# Substitutions in a minibinder against a Leptospira DUF4365 protein

The binder covered a surface formed by a helix near the target's N-terminus and the strands beside it, a largely hydrophobic patch with polar and charged residues around its rim. The target was a DUF4365 domain-containing protein from Leptospira, possibly a single domain of it, and the binder was a helical, 77-residue minibinder. All structures and binding outcomes here were computed, not measured.

Target sequence: MFTNSKKELFSIAFIQSLTAPLGFNPSTPKIDNDSVDIEFTANDIPGGIIRDPSLRFQLKCTKKIPSVDDYLHFALPIKNYKDLRGSDFLCPRYLIVITTPENANDWINATDSNLILKYCGYYYSLKDEPESDNKDSVTLRIPKTNLLTPEILFEMMLLASKGLWL

Starting binder: SDEFKQKVLSGIESSLIAIGQDEKQVKKAISLVSKYNFTAEEGWIAAFMVVAALKDGEDPEKDEIVKALLKALEKRN

Modelled complex:
Amino acid sequence: MFTNSKKELFSIAFIQSLTAPLGFNPSTPKIDNDSVDIEFTANDIPGGIIRDPSLRFQLKCTKKIPSVDDYLHFALPIKNYKDLRGSDFLCPRYLIVITTPENANDWINATDSNLILKYCGYYYSLKDEPESDNKDSVTLRIPKTNLLTPEILFEMMLLASKGLWL
Amino acid sequence: SDEFKQKVLSGIESSLIAIGQDEKQVKKAISLVSKYNFTAEEGWIAAFMVVAALKDGEDPEKDEIVKALLKALEKRN
Repeated sequence: MFTNSKKELFSIAFIQSLTAPLGFNPSTPKIDNDSVDIEFTANDIPGGIIRDPSLRFQLKCTKKIPSVDDYLHFALPIKNYKDLRGSDFLCPRYLIVITTPENANDWINATDSNLILKYCGYYYSLKDEPESDNKDSVTLRIPKTNLLTPEILFEMMLLASKGLWL
Repeated sequence: SDEFKQKVLSGIESSLIAIGQDEKQVKKAISLVSKYNFTAEEGWIAAFMVVAALKDGEDPEKDEIVKALLKALEKRN
């Protein structure tokens, strides 16, 4: 049985597995109205300027579909698009799309030697996206090279400490 | 060790509450996972998926994801 609760908590656990080695502190907004599912704050990131930078994420889970090109094609609901687009925010906002097997029973493989969360997260910045009059969604072309990794999360946070983002 | 396990469980509980999960369901998840031996990462994912089952009104021990995880944890001895 695949529910929104399973997708929600899996996606949060997925990104926390990447931010935990970096020492980022998770939280959720107390006022829920701006398409931010989770926030991370760093403390004194090496090479940074602002001591307590933050990153804000919208998390989406979608089943993996074989692709004919180098892009993940993702239909982002229009409300999320409007809440994430542009660069007039105090801290960076990114979309993260996590691809999964269709069957939730296959999302997590745990053995005596490793723990595997399937499959990958992909990041996308909407800072340069235009306003849209679409009624339902905007389809994004997310490069498959935009893999969410601890290294890219560190870079996102370092840039945030300088008032920048990807 | 018992100290390691309790520190990990305390961190998991705090994180789940910090991201807005129901305290009663979180405590229930911690209680269930505490019966097993786990790496920190295994404890995290198991607790999160137990809370997800509880939010759906399901018995976590009958949920297919939770069952598979707990079975793997039993093998850790």

Binder helix 3 lay across target L9, F10, A13 and I108, with helices 1 and 4 on either side. Each step made substitutions in the running best, initially the starting binder, and was judged against it.

Step 1. I65S replaced a helix 4 isoleucine that packed against target K6 and A104. Predicted affinity fell sharply, and the variant could not be placed on the target with confidence. In this background, serine apparently did not make up for the lost packing.

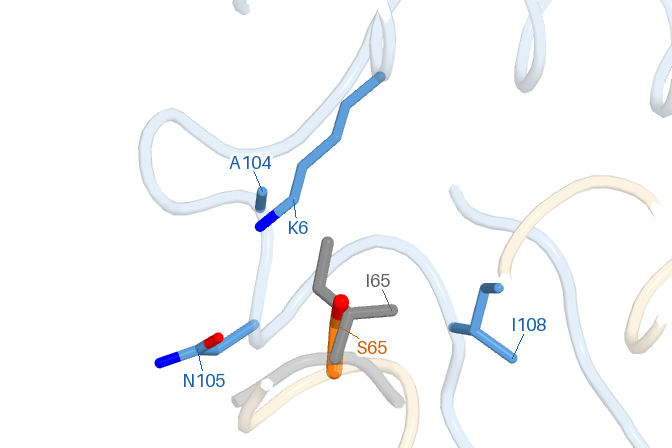
I65S near target K6, A104, N105 and I108, with the old side chain gray, the new one orange and target residues blue. Here and below, any dashes link polar atoms that lie close in one sampled model; only those that persist from model to model count as bonds in the text.

Step 2. A52L/E64K/A72M changed A52 in helix 3, which sat against target K6 and L9, and E64 and A72 in helix 4, which touched target N105 and A110, respectively. With these in place, the binder was predicted to underperform the running best badly. No reliable binding mode emerged. Leucine may have crowded the target helix, but the substitutions were not tested separately.

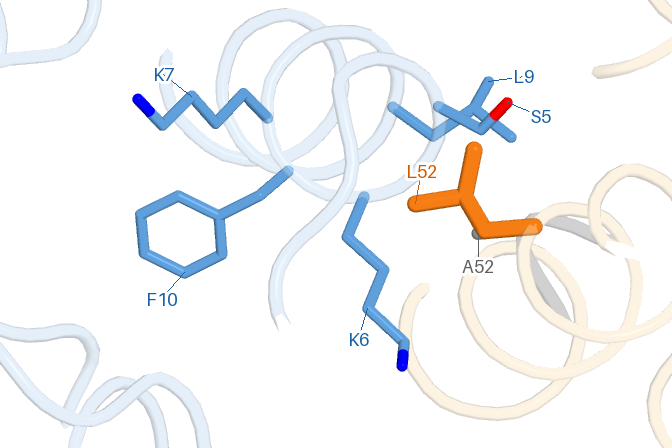
A52L, overlaid on the earlier design's pose, near target S5, K6, L9 and F10.

Step 3. F48Y added a hydroxyl to a helix 3 ring that rested on target L9, I12 and A13. Modelled engagement was enhanced, and the variant became the running best. Y48 packed against target A13 and Q16 and hydrogen-bonded to Q16. Tyrosine probably suited this boundary between nonpolar and polar surface because it offered both a ring and a hydroxyl.

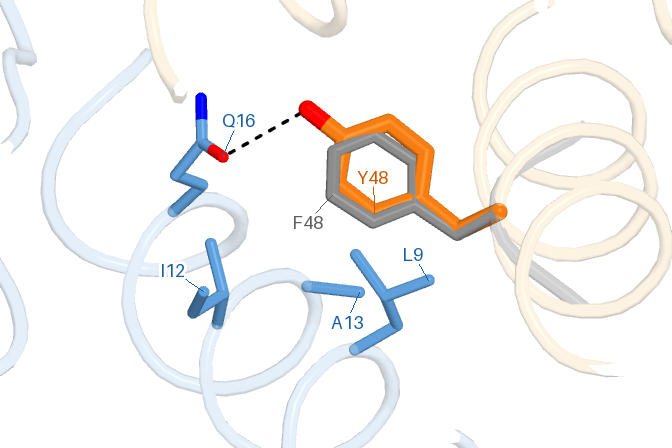
F48Y beside target L9, I12, A13 and Q16.

Step 4. R76S shortened a helix 4 arginine that hydrogen-bonded to the backbone of target T111 and lay against D112. The variant showed a loss of predicted affinity and was dropped. Serine scarcely reached either residue, suggesting that arginine's long reach had been useful in this design.

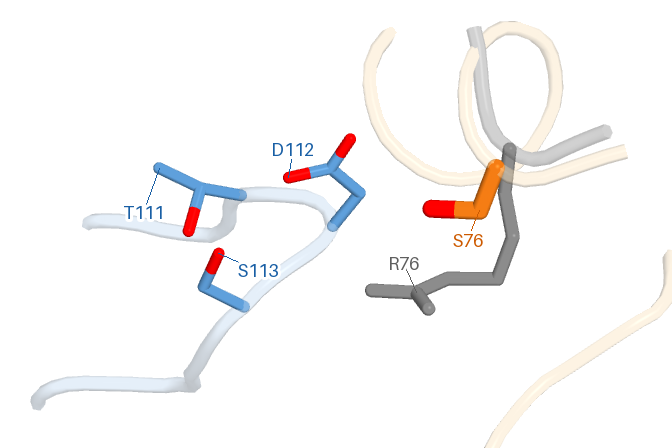
R76S beside target T111, D112 and S113.

Step 5. I45P replaced a helix 3 isoleucine nestled against target I108, L115 and L117. The binder was predicted to fall far short of the running best, and its position on the target became uncertain. Proline lacks the amide hydrogen needed for helical hydrogen bonding, so it may have distorted the helix as well as removing hydrophobic packing.

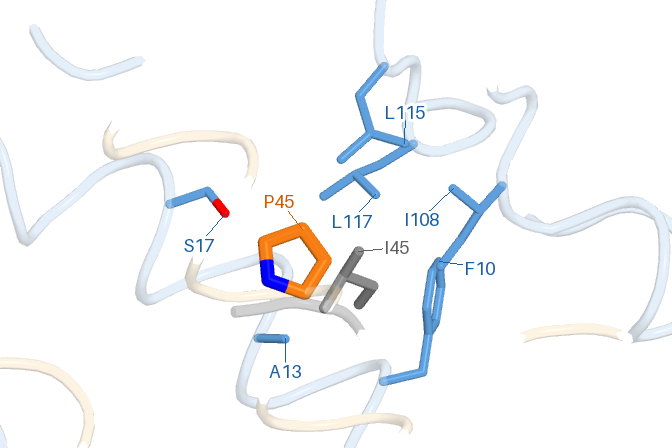
I45P near target I108, L115 and L117.

Step 6. M49L exchanged a helix 3 methionine that contacted target K6, F10 and I108. Expected engagement was severely impaired, with no dependable pose. Both side chains are hydrophobic, so shape was the likelier problem: branched leucine may not have fitted where the slender, flexible methionine did.

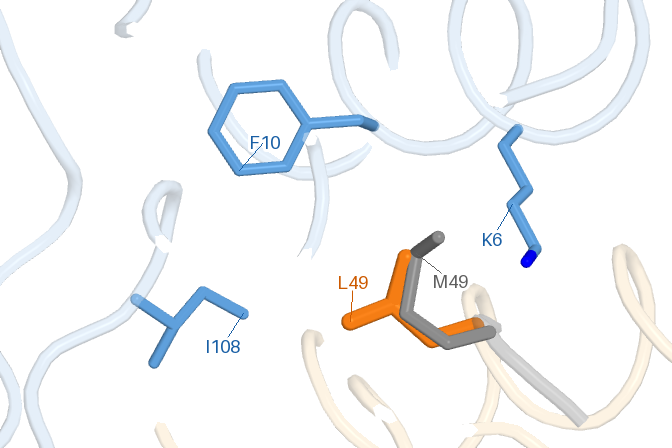
M49L among target K6, F10 and I108.

Step 7. K55H/E64F/I65V altered K55 in helix 3, which touched target S5 and formed a salt bridge with E8. It also altered E64, against target N105, and I65, against target K6, A104 and W107. Predicted affinity dropped steeply, and no convincing complex formed. Losing the salt bridge or reshaping helix 4's contacts could have contributed, but no single cause was isolated.

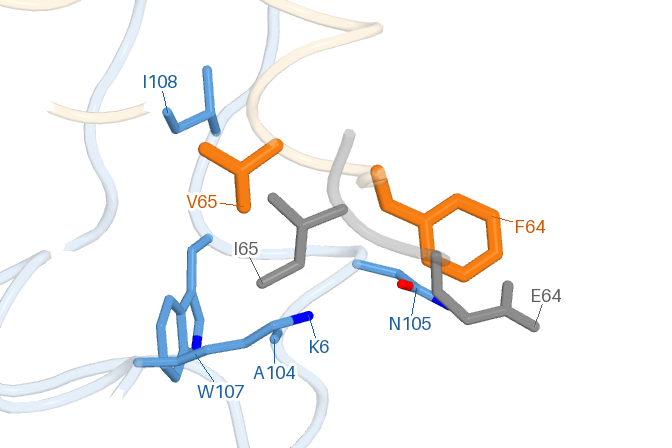
I65V and E64F near target K6, A104, N105 and W107.

Step 8. E42L replaced a helix 3 glutamate that only grazed target T111 and L115. With leucine there, the binder was predicted to outperform the running best and took its place. L42 packed against target A110, while binder E64 and A72 lost their respective contacts with target N105 and A110. A nonpolar side chain plausibly suited this edge of the hydrophobic patch better than a charge.

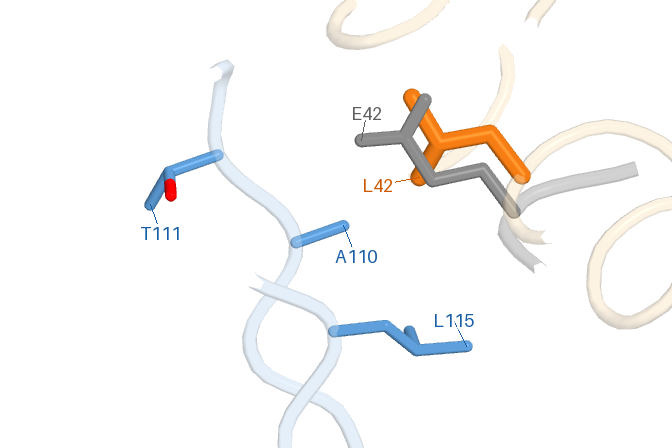
E42L beside target A110, T111 and L115.

Step 9. L69Q put a polar residue in place of a helix 4 leucine that leaned on target I108. Modelled engagement was roughly preserved, and the running best stayed unchanged. Glutamine still packed against I108, and binder L42 gained contact with target L115. Glutamine's methylene groups may have supplied enough of the packing that leucine had provided.

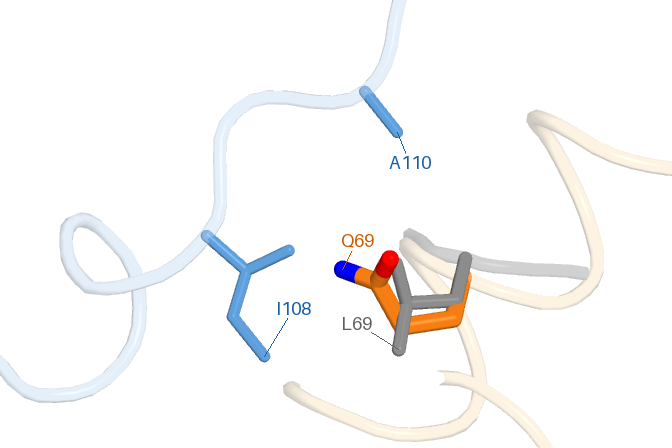
L69Q beside target I108 and A110.

Step 10. E41W enlarged a helix 3 residue that had little contact with target L115. Predicted affinity was about level, so the substitution was not kept. Tryptophan did pack against L115, and the contacts did not explain why this brought no gain.

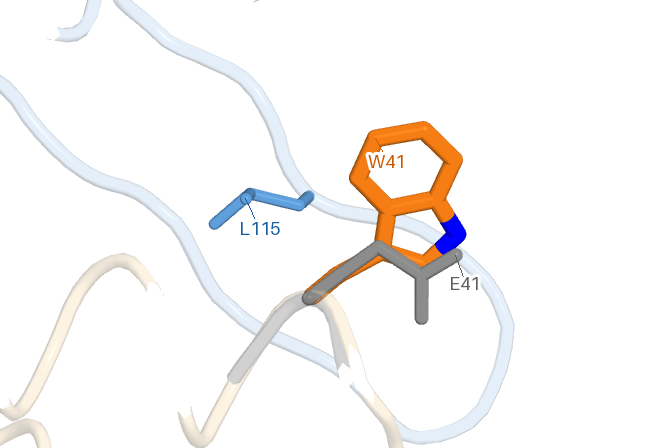
E41W beside target L115.

Step 11. A18Y enlarged a helix 1 alanine whose backbone hydrogen-bonded to the backbone of target T28. The binder was predicted to do far worse than the running best. Tyrosine packed against target P26, but the backbone bond was gone. The bulky ring may have prevented the close approach that alanine allowed.

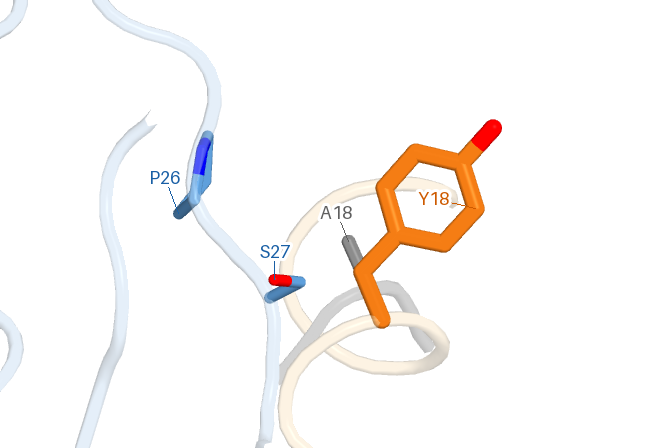
A18Y beside target P26 and S27.

Step 12. E58A/I65S/R76S replaced loop residue E58, which formed a salt bridge with target K6, together with I65, packed against target K6 and A104, and R76, by now only brushing target D112. Expected engagement improved, and all three substitutions entered the running best. A58 and S76 made no lasting target contact, and binder L42 lost target A110. S65 hydrogen-bonded to target K6, packed against A104 and N105, and made a backbone hydrogen bond with N105.

I65S and R76S had each lowered predicted affinity alone in earlier backgrounds, so context evidently mattered. Removing E58 may have freed target K6 to pair with serine, but no substitution could be credited individually.

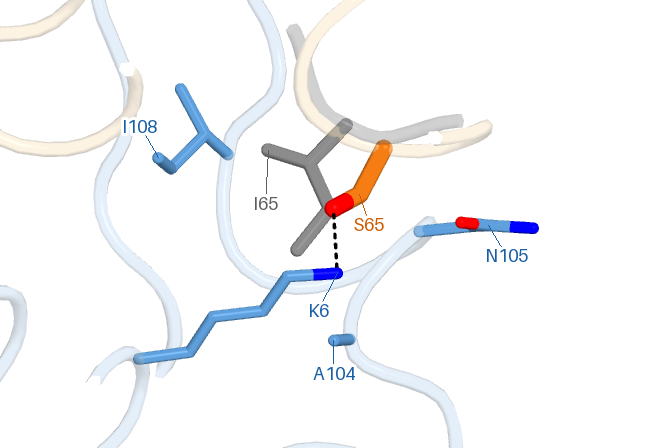
I65S beside target K6, A104, N105 and I108.

Step 13. W44G removed a helix 3 tryptophan that covered target A13, Q16 and S17. Predicted affinity declined, and tryptophan was retained. Glycine made no persistent contact. Binder Y48 lost target L9 and binder M49 traded target I108 for W107, while binder L42 and V51 picked up target A110 and L9, respectively. These shifts apparently could not replace the broad ring, and glycine may also have loosened the helix.

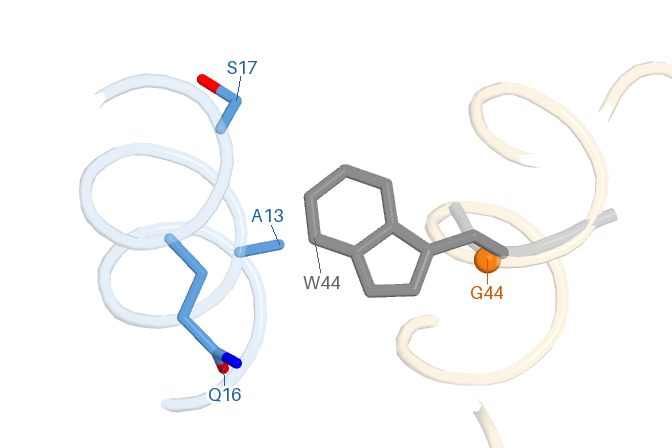
W44G beside target A13, Q16 and S17.

Step 14. I19M/E41K/A52Q changed I19 in helix 1, against target I12, along with E41, at the fringe of target L115, and A52, against target S5, K6 and L9. The binder was predicted to trail the running best by a wide margin and had no well-defined pose. As in step 2, A52 had been enlarged, which hinted at crowding, though the accompanying substitutions left this unproven.

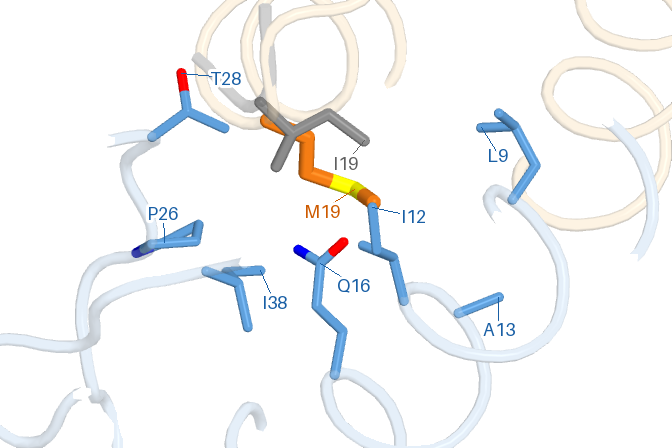
I19M, overlaid on the earlier design's pose, near target I12, Q16, P26 and T28.

Step 15. I45V trimmed a carbon from the isoleucine against target I108, L115 and L117. Modelled engagement was impaired, and the variant was set aside. Valine touched the same residues, and binder L42 regained target A110. The smaller side chain probably filled the hydrophobic site less completely.

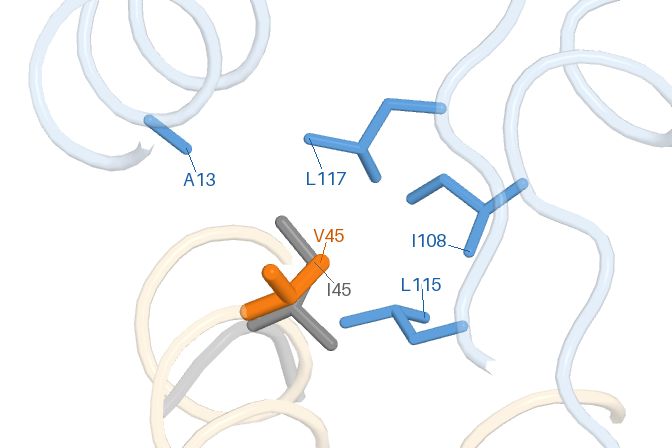
I45V beside target I108, L115 and L117.

Step 16. L69G removed the helix 4 side chain resting on target I108. Predicted affinity suffered a large loss, and no trustworthy pose remained. Since glutamine had been tolerated, the position seemed to need some bulk or helical stability more than leucine specifically.

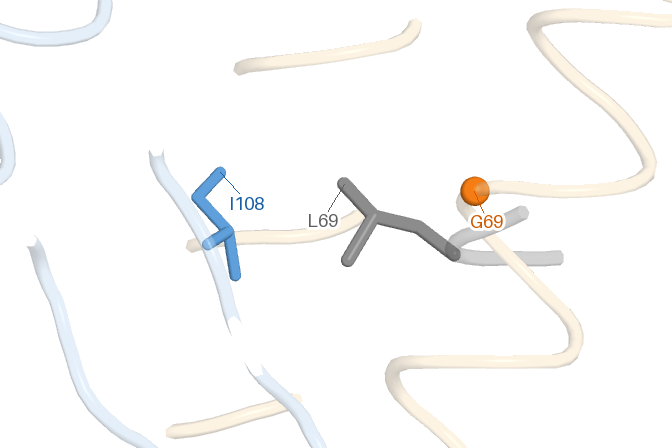
L69G, overlaid on the earlier design's pose, near target I108.

The best design overall came from step 12 and carried E42L/F48Y/E58A/I65S/R76S. It was predicted to bind far better than the starting binder, with a confidently modelled interface.

Final binder: SDEFKQKVLSGIESSLIAIGQDEKQVKKAISLVSKYNFTAELGWIAAYMVVAALKDGADPEKDESVKALLKALEKSN

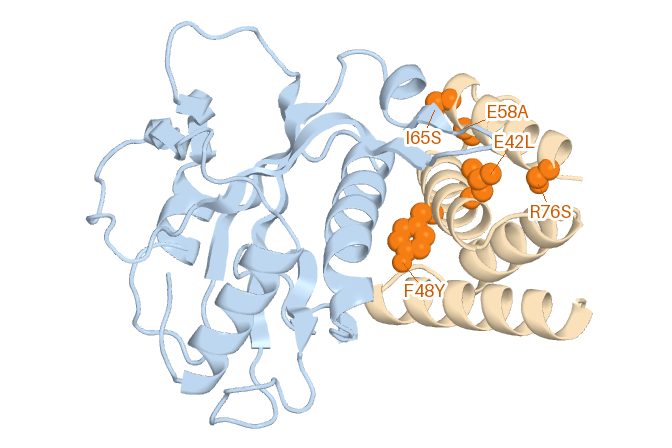
The final complex, with the target pale blue, the binder pale orange and side chains that differ from the start as orange spheres.

The predictions favored an interface built on binder helix 3: a broad aromatic at 44 over target A13, Q16 and S17, isoleucine at 45 against target I108, L115 and L117, tyrosine at 48 bonding to target Q16, and methionine at 49 against target K6, F10 and I108. They also favored leucine over glutamate at 42, a small residue at 18, a medium-sized side chain at 69 and, less certainly, alanine at 52.

At the polar rim, the best model paired binder S15, K55, D56 and D63 with target Q16, E8, S5 and K6, respectively, though none was tested alone. Serine at 65 was favored only in the later background, alongside E58A/R76S. The predictions disfavored proline or valine at 45, leucine at 49, glycine at 44 or 69, and a bulky ring at 18.